The target is a peptidoglycan endopeptidase from unclassified Streptomyces, and the sequence shown may be one domain of it: MGLPENDPSESDPPMKKDPKKEAPKSRAKPVVAFARAQLGKPYVWGGTGPRGYDCSGLVMRAWEKAGVQLPRTTWGQVKAGRATTRGKLVPGDLIISNNGGHVQLYIGDGKVIHAPGKGRTVTTAPLPDPSGVDSYRHITP
The starting binder is a 94-residue minibinder: QERYERERARLEENYEELKAIRARASGGNRRRNRRRLRRFLRRLYRRAASPAERRAIARIMRRFARSGPPTNRIFEALGFFFFERLDELERRAQ

Co-folded model of the target and the binder:
């Protein structure tokens, strides 16, 4: 199955503010807090914590803190939640890149947390170059 | 210990190859990408460590044969296959 990228032109005209569509309820706060607590832990292929993580294992464990079970692999995570756009990213959203090879957790202020790969540790980074992104996913409890 | 590390390394290598195949699949020639995945599946089947593993791979191969160019479902199945094998290996090492 290919990437389930939806056409962003399906966006409606400006709408009245809907409280349910905002993430002001801080449902992603425990997700981001968990991810920040993992900074410095090693990348471990197949890792789901607590000693080390791979990219999809980190985001899966982080979202468990908000009661959401994400698929184990990036190829499942690429279709999790609903599609969003780079300009609408909120903390907790996922960025899937490298044709399903990598996933990062948006933490706000143009930054992500991820487990980048073998020999490295869980770290922060800027948002990746848009040209390498497969999809942006908004996850809700 | 040494057997565990070898088996783990093999799983990781295969998974990384699968990721590389996936990365090429969305950027180019559908027939070539399908051939790469088919070759990968055949190799896994030949090298299966047990009859149960071989049967699991055969099921994925049958799904692959019935499917067309959208291969995400096959990559998901293979991802699940590899992480099941890793979980089993980790449990045996306990």
């Amino acid at each position: 199955m290919g990437l389930p990228e939806n056409d962003p032109s399906e966006s409606d005209p400006p709408m009245k503010k809907d409280p349910k569509k905002e993430a002001p309820k801080s449902r992603a706060k425990p997700v981001v807090a968990f991810a920040r607590a993992q900074l410095g832990k090693p990348y471990v292929w197949g890792g789901t914590g607590p000693r080390g993580y791979d990219c999809s294992g980190l985001v899966m464990r982080a979202w468990e803190k908000a009661g959401v079970q994400l698929p184990r692999t990036t190829w499942g995570q690429v279709k999790a939640g609903r599609a969003t756009t780079r300009g609408k990213l909120v903390p907790g959203d996922l960025i899937i890149s490298n044709n399903g090879g990598h996933v990062q957790l948006y933490i706000g202020d143009g930054k992500v947390i991820h487990a980048p790969g073998k020999g490295r540790t869980v770290t922060t980074a800027p948002l990746p170059d848009p040209s390498g992104v497969d999809s942006y996913r908004h996850i809700t409890p | 210990q040494e057997r565990y590390e070898r088996e783990r390394a093999r799983l990781e290598e295969n998974y990384e190859e699968l990721k590389a195949i996936r990365a090429r699949a969305s950027g180019g020639n559908r027939r070539r990408n399908r051939r790469r995945l088919r070759r990968f599946l055949r190799r896994l089947y030949r090298r299966a460590a047990s009859p149960a593993e071989r049967r699991a791979i055969a099921r994925i191969m049958r799904r692959f044969a019935r499917s067309g160019p959208p291969t995400n479902r096959i990559f998901e199945a293979l991802g699940f296959f590899f992480f099941e094998r890793l979980d089993e290996l980790e449990r045996r090492a306990q």
Every structure and every binding outcome described here was computed, and none was measured.

The first trial put isoleucine in place of Asn72, on the binder's fourth helix. Bottom line on this change: predicted binding improved. In the starting design, the side chain of Asn72 made a hydrogen bond to the backbone of the target's Trp75. Isoleucine gave that up and packed against Trp75 instead. A likely reason is that a greasy side chain suits the broad, largely nonpolar surface of a tryptophan better than a polar amide does. Isoleucine at 72 became part of the baseline.

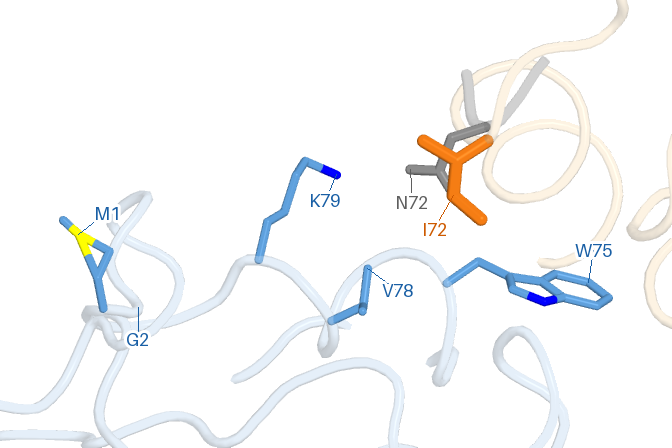
Isoleucine in place of Asn72, with the old side chain in gray, the new one in orange and target residues including Trp75, Val78 and Lys79 in blue. Dashes in these pictures mark polar contacts in a single prediction; the text goes by what most predictions agree on, which may be fewer bonds.

The second trial put arginine in place of Glu76, one helical turn further along the fourth helix. What happened to predicted binding with this change is that it went down, by a large margin. Glu76 had packed on the target's Trp75 and Gly76 and formed a salt bridge with its Lys79. Arginine still touched Trp75 and found a new charge partner in the target's Glu5, but it also sat close to Lys79 with the same charge. The whole binder shifted, and Tyr15 and Leu18 on its first helix lost their packing on Trp75. Repulsion from Lys79 probably contributed. The baseline kept Glu76.

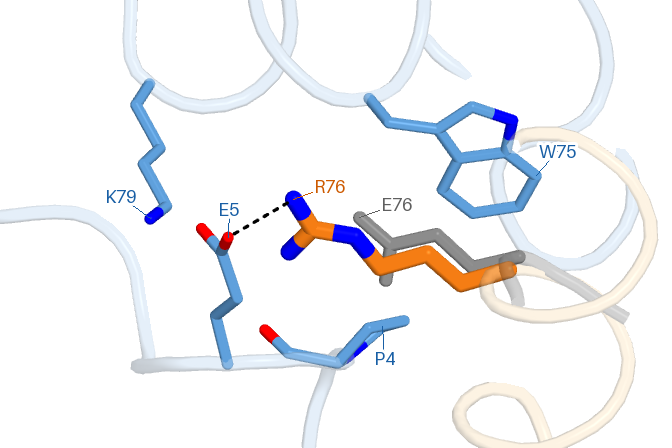
Arginine in place of Glu76, with the old binder laid onto the new pose and the target's Pro4, Glu5, Trp75 and Lys79 drawn.

The third trial put isoleucine in place of Phe75, also on the fourth helix. Once this change was introduced, the modelled interaction between binder and target weakened, plainly but not drastically. Phe75 had packed on the target's Trp75, and isoleucine did too. The neighboring Glu76 of the binder, however, lost its packing on the target's Gly76. The likely cost is the loss of a flat aromatic ring against the tryptophan, since isoleucine is both smaller and not aromatic. Phe75 stayed.

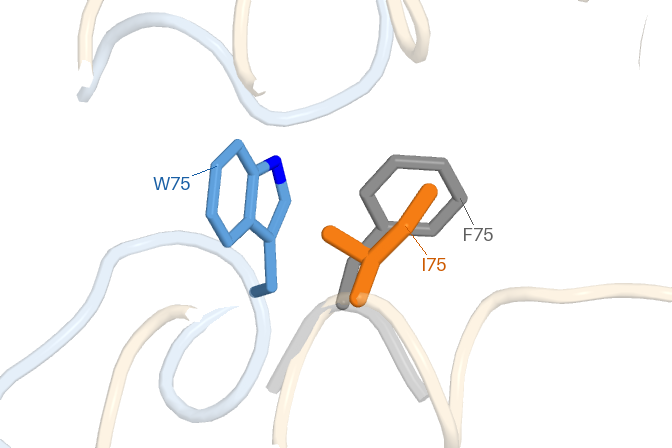
Isoleucine in place of Phe75, beside the target's Trp75.

The fourth trial put glutamine in place of Arg73, on the fourth helix. Bottom line on this change: predicted binding was essentially unaffected. Arg73 had no lasting contact with the target, and neither did glutamine. Removing a positive charge here apparently mattered little because the side chain was not taking part in the interface. The change was not carried forward.

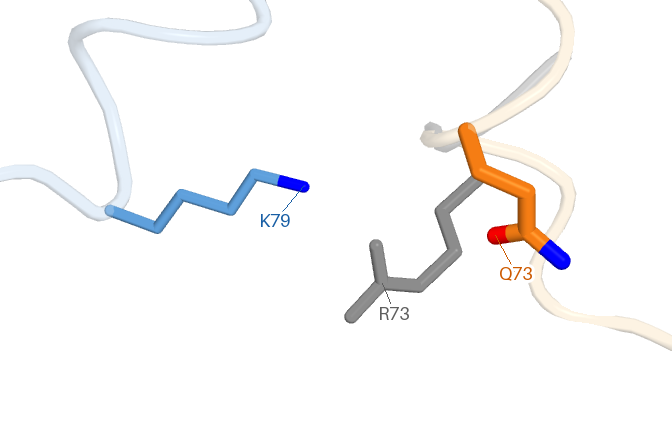
Glutamine in place of Arg73, with the target's Lys79 drawn.

The fifth trial put serine in place of Gly79, a fourth-helix residue lying close to the target's Thr73 and Trp75. What happened to predicted binding with this change is that it fell sharply. The glycine had only grazed those two residues. Serine made a hydrogen bond to Trp75 and packed on it, yet Tyr15, Leu18 and Lys19 on the binder's first helix all lost their packing on that same tryptophan. Even a small side chain may take up room that the two helices need to close around Trp75. The baseline kept Gly79.

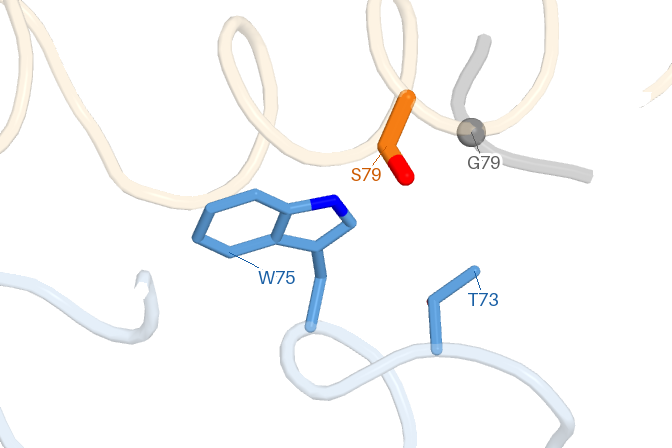
Serine in place of Gly79, near the target's Thr73 and Trp75.

The sixth trial put histidine in place of Phe83, further along the fourth helix. Once this change was introduced, the interaction was predicted to weaken greatly. Phe83 had packed on four target residues: Trp45, Gly46, Arg72 and Thr73. Histidine kept only the packing on Arg72. Ser26 on the binder's first helix gained packing on the target's Asn99, which did not make up for the loss. Histidine is aromatic too, but it is smaller and more polar, which probably suits this greasy contact poorly. Phe83 was retained.

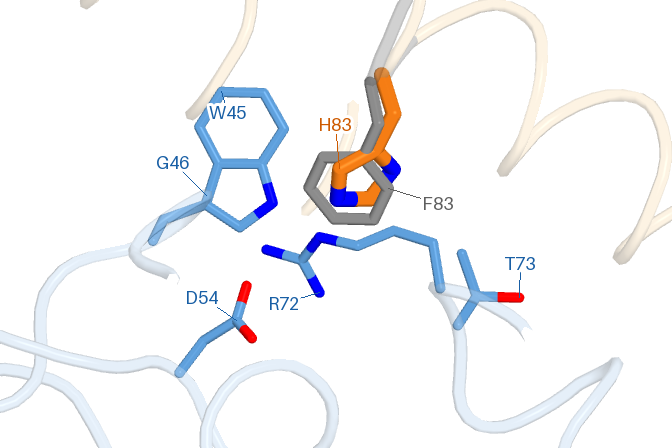
Histidine in place of Phe83, with target residues including Trp45, Gly46, Arg72 and Thr73 drawn.

The seventh trial returned to Gly79 and put glutamine there. Bottom line on this change: much poorer predicted binding. Glutamine reached a hydrogen bond with the target's Thr74 and packed on Trp75, where the glycine had made only glancing contact. But the binder moved as a whole, and Tyr15, Leu18 and Lys19 again lost their packing on Trp75. As with serine, the new local contacts seem to have come at the expense of the first helix, plausibly because the side chain needs space. Gly79 stayed in the baseline.

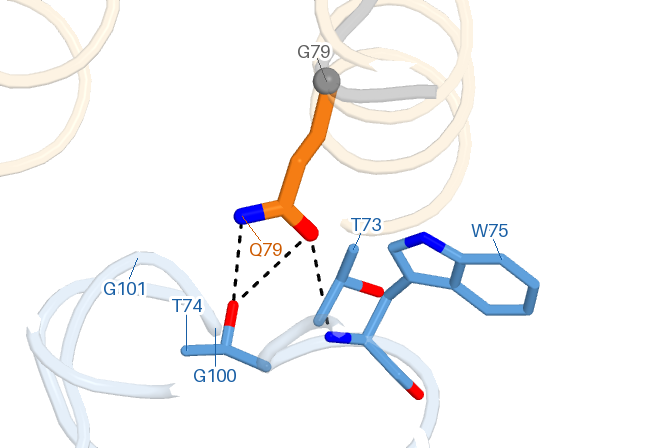
Glutamine in place of Gly79, with the old binder laid onto the new pose and target residues including Thr73, Thr74 and Trp75 drawn.

The eighth trial put glutamine in place of Ser26, on the first helix. What happened to predicted binding with this change is that it stayed about where it was. Ser26 had made a hydrogen bond to the target's Asn99. The longer glutamine packed against Asn99 without that bond. One polar contact was exchanged for another kind of contact with the same residue, and the two may roughly balance. Ser26 remained.

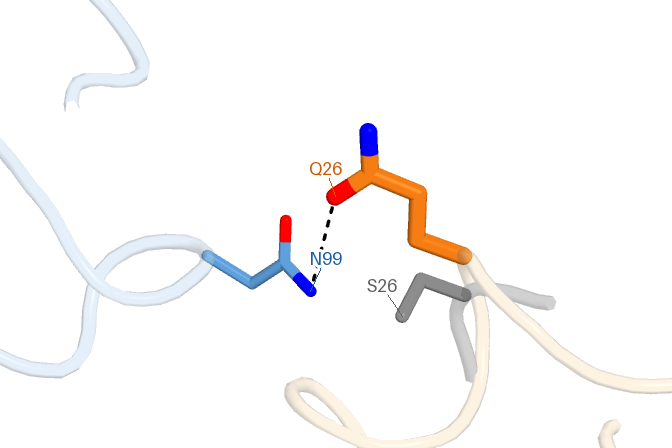
Glutamine in place of Ser26, next to the target's Asn99.

The ninth trial put glutamate in place of Tyr15, on the first helix. Once this change was introduced, the modelled interaction weakened severely. Tyr15 had packed on both Trp45 and Trp75 of the target. With glutamate, the model could not settle on a trustworthy placement of the binder, so no new contacts can be read. A charged side chain with no ring is a poor substitute for an aromatic one between two tryptophans, and that probably explains much of the loss. Tyr15 was kept.

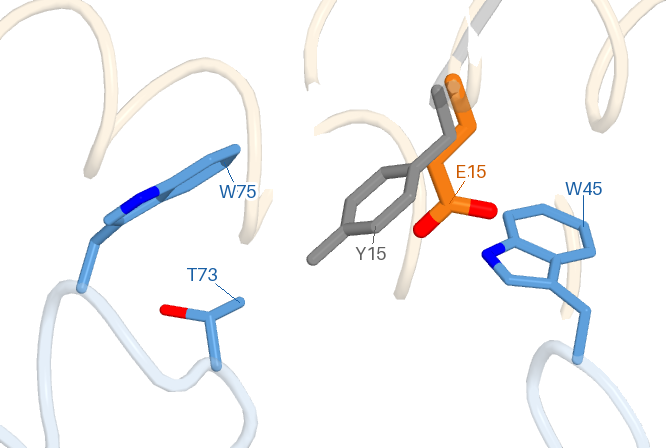
Glutamate in place of Tyr15, with the variant laid onto the earlier design's pose and the target's Trp45, Thr73 and Trp75 drawn.

The tenth trial put isoleucine in place of Leu86, near the end of the fourth helix's contact with the target. Bottom line on this change: predicted binding was about the same. Leu86 had packed on the target's Trp45 and Gly46. Isoleucine held on to Trp45 but not Gly46. The two side chains are similar in size and equally nonpolar, which may be why the difference hardly registered. Leu86 stayed.

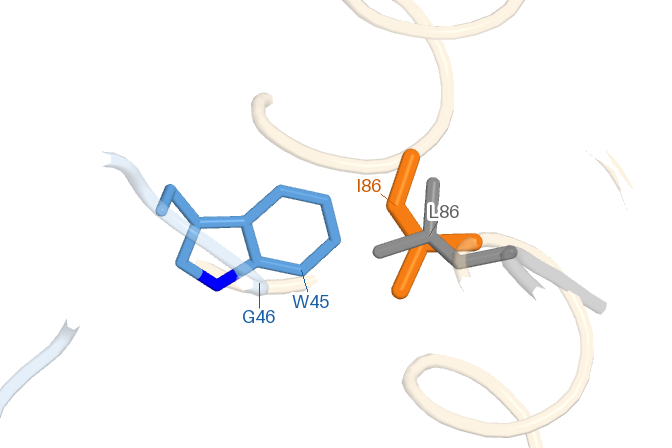
Isoleucine in place of Leu86, with the target's Trp45 and Gly46 drawn.

The eleventh trial put glutamine in place of Glu16, on the first helix. What happened to predicted binding with this change is that it held steady. Glu16 had only skimmed the target's Trp45, and glutamine did the same. Elsewhere, the side chain of the binder's Lys19 picked up a hydrogen bond to the backbone of the target's Gly101, without any clear benefit. Losing a negative charge at the margin of the interface seems to have cost little. Glu16 was retained.

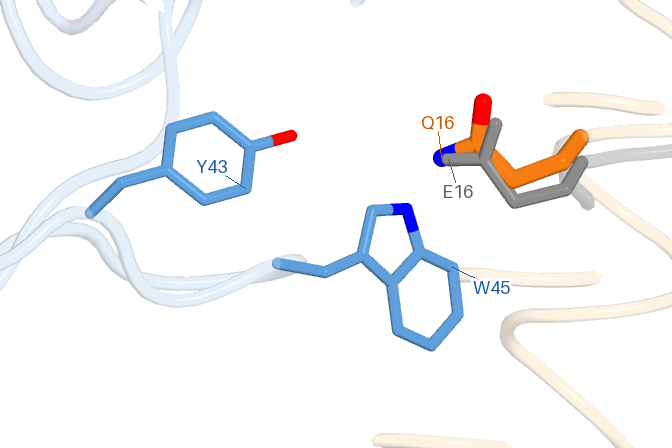
Glutamine in place of Glu16, near the target's Tyr43 and Trp45.

The twelfth trial put aspartate in place of Glu76, where arginine had been tried before. Once this change was introduced, the interaction was predicted to strengthen. Glu76 had packed on the target's Trp75 and Gly76 and paired with Lys79. Aspartate kept the packing, dropped the salt bridge and gained a hydrogen bond to the target's Thr73. The shorter acid may simply fit this spot better while keeping the negative charge that arginine reversed. Aspartate at 76 joined isoleucine at 72 in the baseline.

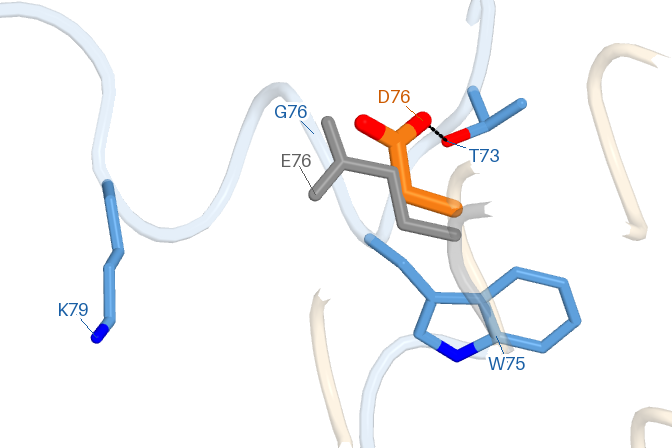
Aspartate in place of Glu76, with the target's Thr73, Trp75, Gly76 and Lys79 drawn.

The thirteenth trial put alanine in place of Gly79. Bottom line on this change: poorer predicted binding, by a plain margin. Where the glycine had lightly touched the target's Thr73 and Trp75, alanine packed on both. Meanwhile, the binder's Tyr15 lost its packing on Trp75, and its Asp76 lost contact with the target's Gly76. Even one added methyl group may crowd this position. Gly79 was kept.

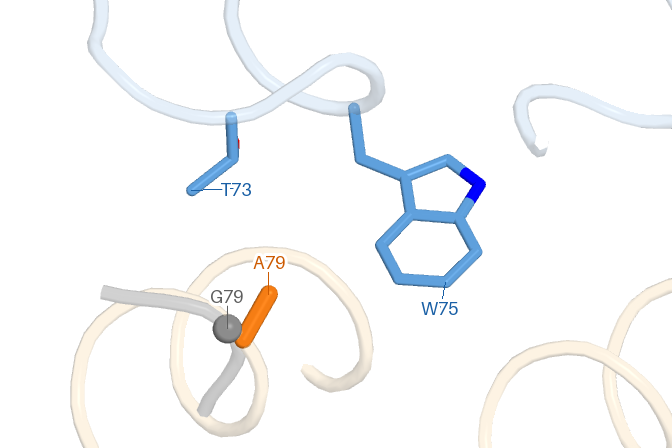
Alanine in place of Gly79, near the target's Thr73 and Trp75.

The fourteenth trial put methionine in place of Tyr15. What happened to predicted binding with this change is that it dropped steeply. Tyrosine's packing on the target's Trp45 and Trp75 was at stake, and once more the model gave no dependable placement from which to read replacements. Methionine is long and nonpolar but has no ring, so greasiness alone does not appear to be enough here. The baseline still carried Tyr15.

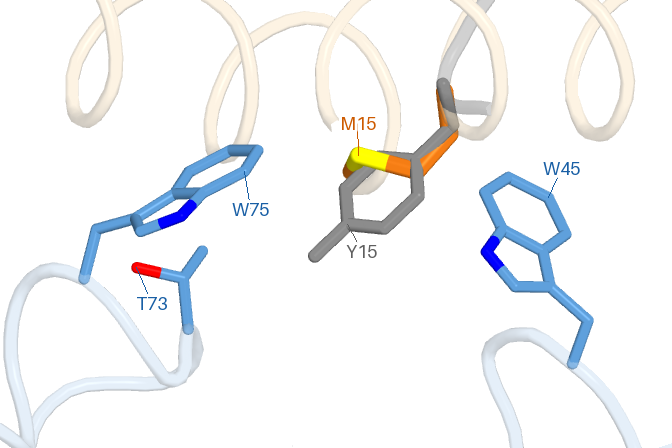
Methionine in place of Tyr15, with the target's Trp45, Thr73 and Trp75 drawn.

The fifteenth trial put asparagine in place of Ala23, on the first helix. Once this change was introduced, the modelled interaction persisted essentially unaltered. Ala23 had made only slight contact with the target's Asn99. Asparagine formed a hydrogen bond with it, and the side chain of the neighboring Arg22 gained one to the backbone of Asn99. The contacts do not explain why these additions brought no gain. Ala23 stayed.

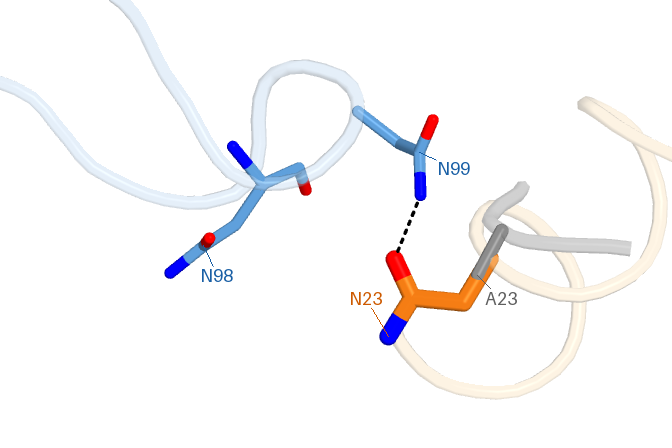
Asparagine in place of Ala23, beside the target's Asn98 and Asn99.

The sixteenth trial put tyrosine in place of Leu18, on the first helix. Bottom line on this change: far poorer predicted binding. Leu18 had packed on the target's Trp75, whereas tyrosine scarcely met it. The binder shifted, Tyr15 and Lys19 lost their packing on Trp75, and Glu12 lost its salt bridge with the target's Lys118. New contacts with Asn99, from Arg22 and Ile72, did not compensate. Tyrosine is probably too bulky for the space leucine filled. Leu18 was retained.

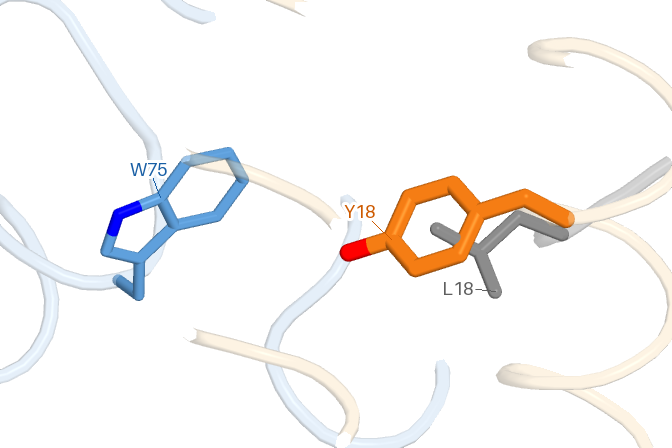
Tyrosine in place of Leu18, with the old binder laid onto the new pose and the target's Trp75 drawn.

The seventeenth trial put isoleucine in place of Tyr15. What happened to predicted binding with this change is that it went down heavily. The tyrosine's contacts with the target's Trp45 and Trp75 had no readable successor, because the binder's placement was again unreliable. Isoleucine, like methionine, is nonpolar without being aromatic, which is consistent with a need for a ring at this position. Tyr15 remained.

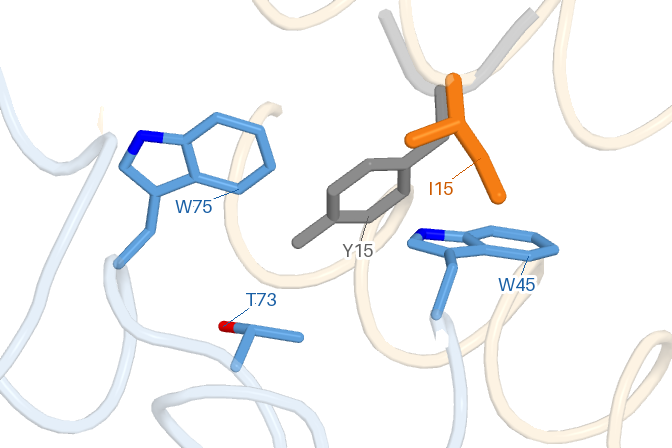
Isoleucine in place of Tyr15, with the variant laid onto the earlier design's pose and the target's Trp45, Thr73 and Trp75 drawn.

The eighteenth trial put proline in place of Asp76. Once this change was introduced, the interaction was predicted to weaken by a large margin. Aspartate's hydrogen bond to the target's Thr73 disappeared, as did its packing on Gly76, and only a faint touch on Trp75 was left. The pose shifted, Ile72 came away from Trp75, and Glu12 lost its salt bridge with Lys118. Proline has no acid group and fits poorly within a helix, and either could have contributed. Asp76 stayed.

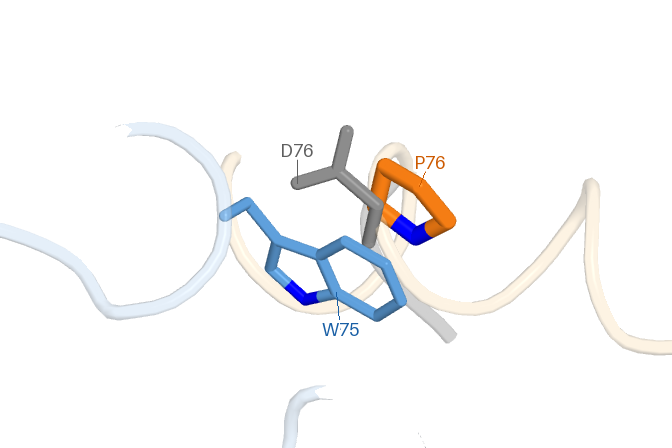
Proline in place of Asp76, with the old binder laid onto the new pose and the target's Trp75 drawn.

The nineteenth trial put lysine in place of Arg22, on the first helix. Bottom line on this change: predicted binding was about the same. Arg22 had packed on the target's Trp75 and Asn99, and lysine packed on both as well. Both side chains are long and positively charged, which probably accounts for the easy exchange. Arg22 was kept.

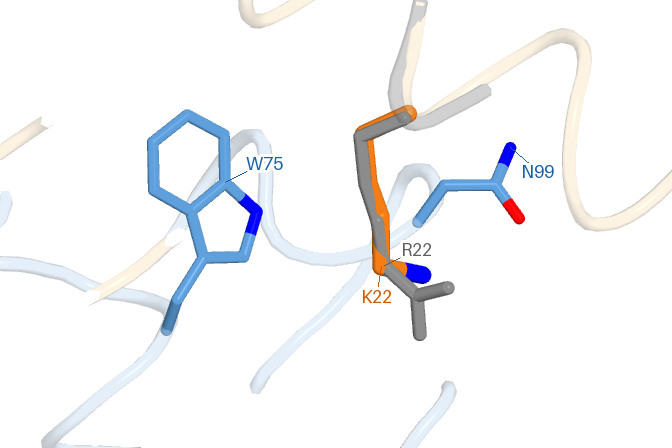
Lysine in place of Arg22, with the target's Trp75 and Asn99 drawn.

The best design overall is therefore the baseline left by the twelfth trial, with isoleucine at 72 and aspartate at 76. It was predicted to bind far better than the starting design: QERYERERARLEENYEELKAIRARASGGNRRRNRRRLRRFLRRLYRRAASPAERRAIARIMRRFARSGPPTIRIFDALGFFFFERLDELERRAQ

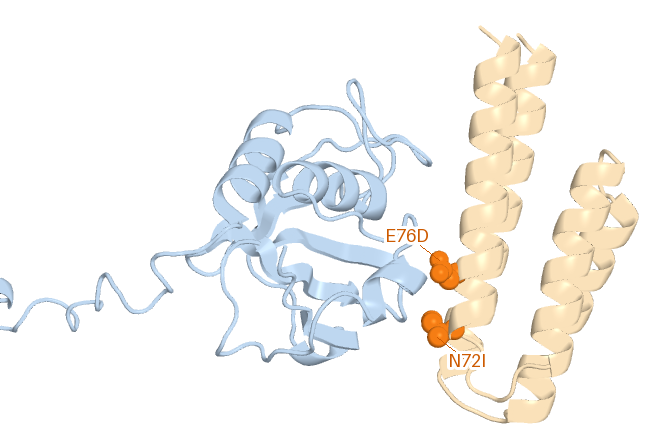
The whole final complex, with the target in pale blue, the binder in pale orange and the side chains that differ from the start shown as orange spheres.

The predictions favor a binder that holds the target's Trp45 and Trp75 between its first and fourth helices. Position 15 carries much of this and appears to need an aromatic residue; glutamate, methionine and isoleucine all failed to hold a reliable pose, though no other aromatic was tried. Phenylalanine is favored at 75 and 83, with isoleucine weaker at the first and histidine much weaker at the second. Leucine suits 18, where tyrosine was too disruptive, and isoleucine suits 72 better than asparagine. Position 76 favors a short acid, aspartate over glutamate, while arginine and proline are best avoided. Position 79 should stay glycine, since alanine, serine and glutamine all lowered predicted binding even as they added contacts of their own.

Other positions leave more freedom. The single changes tried at 16, 22, 23, 26, 73 and 86 made little difference, so they are places to adjust other properties rather than to seek affinity. The broader lesson is that a new hydrogen bond is worth little in these predictions if it loosens the packing around Trp75.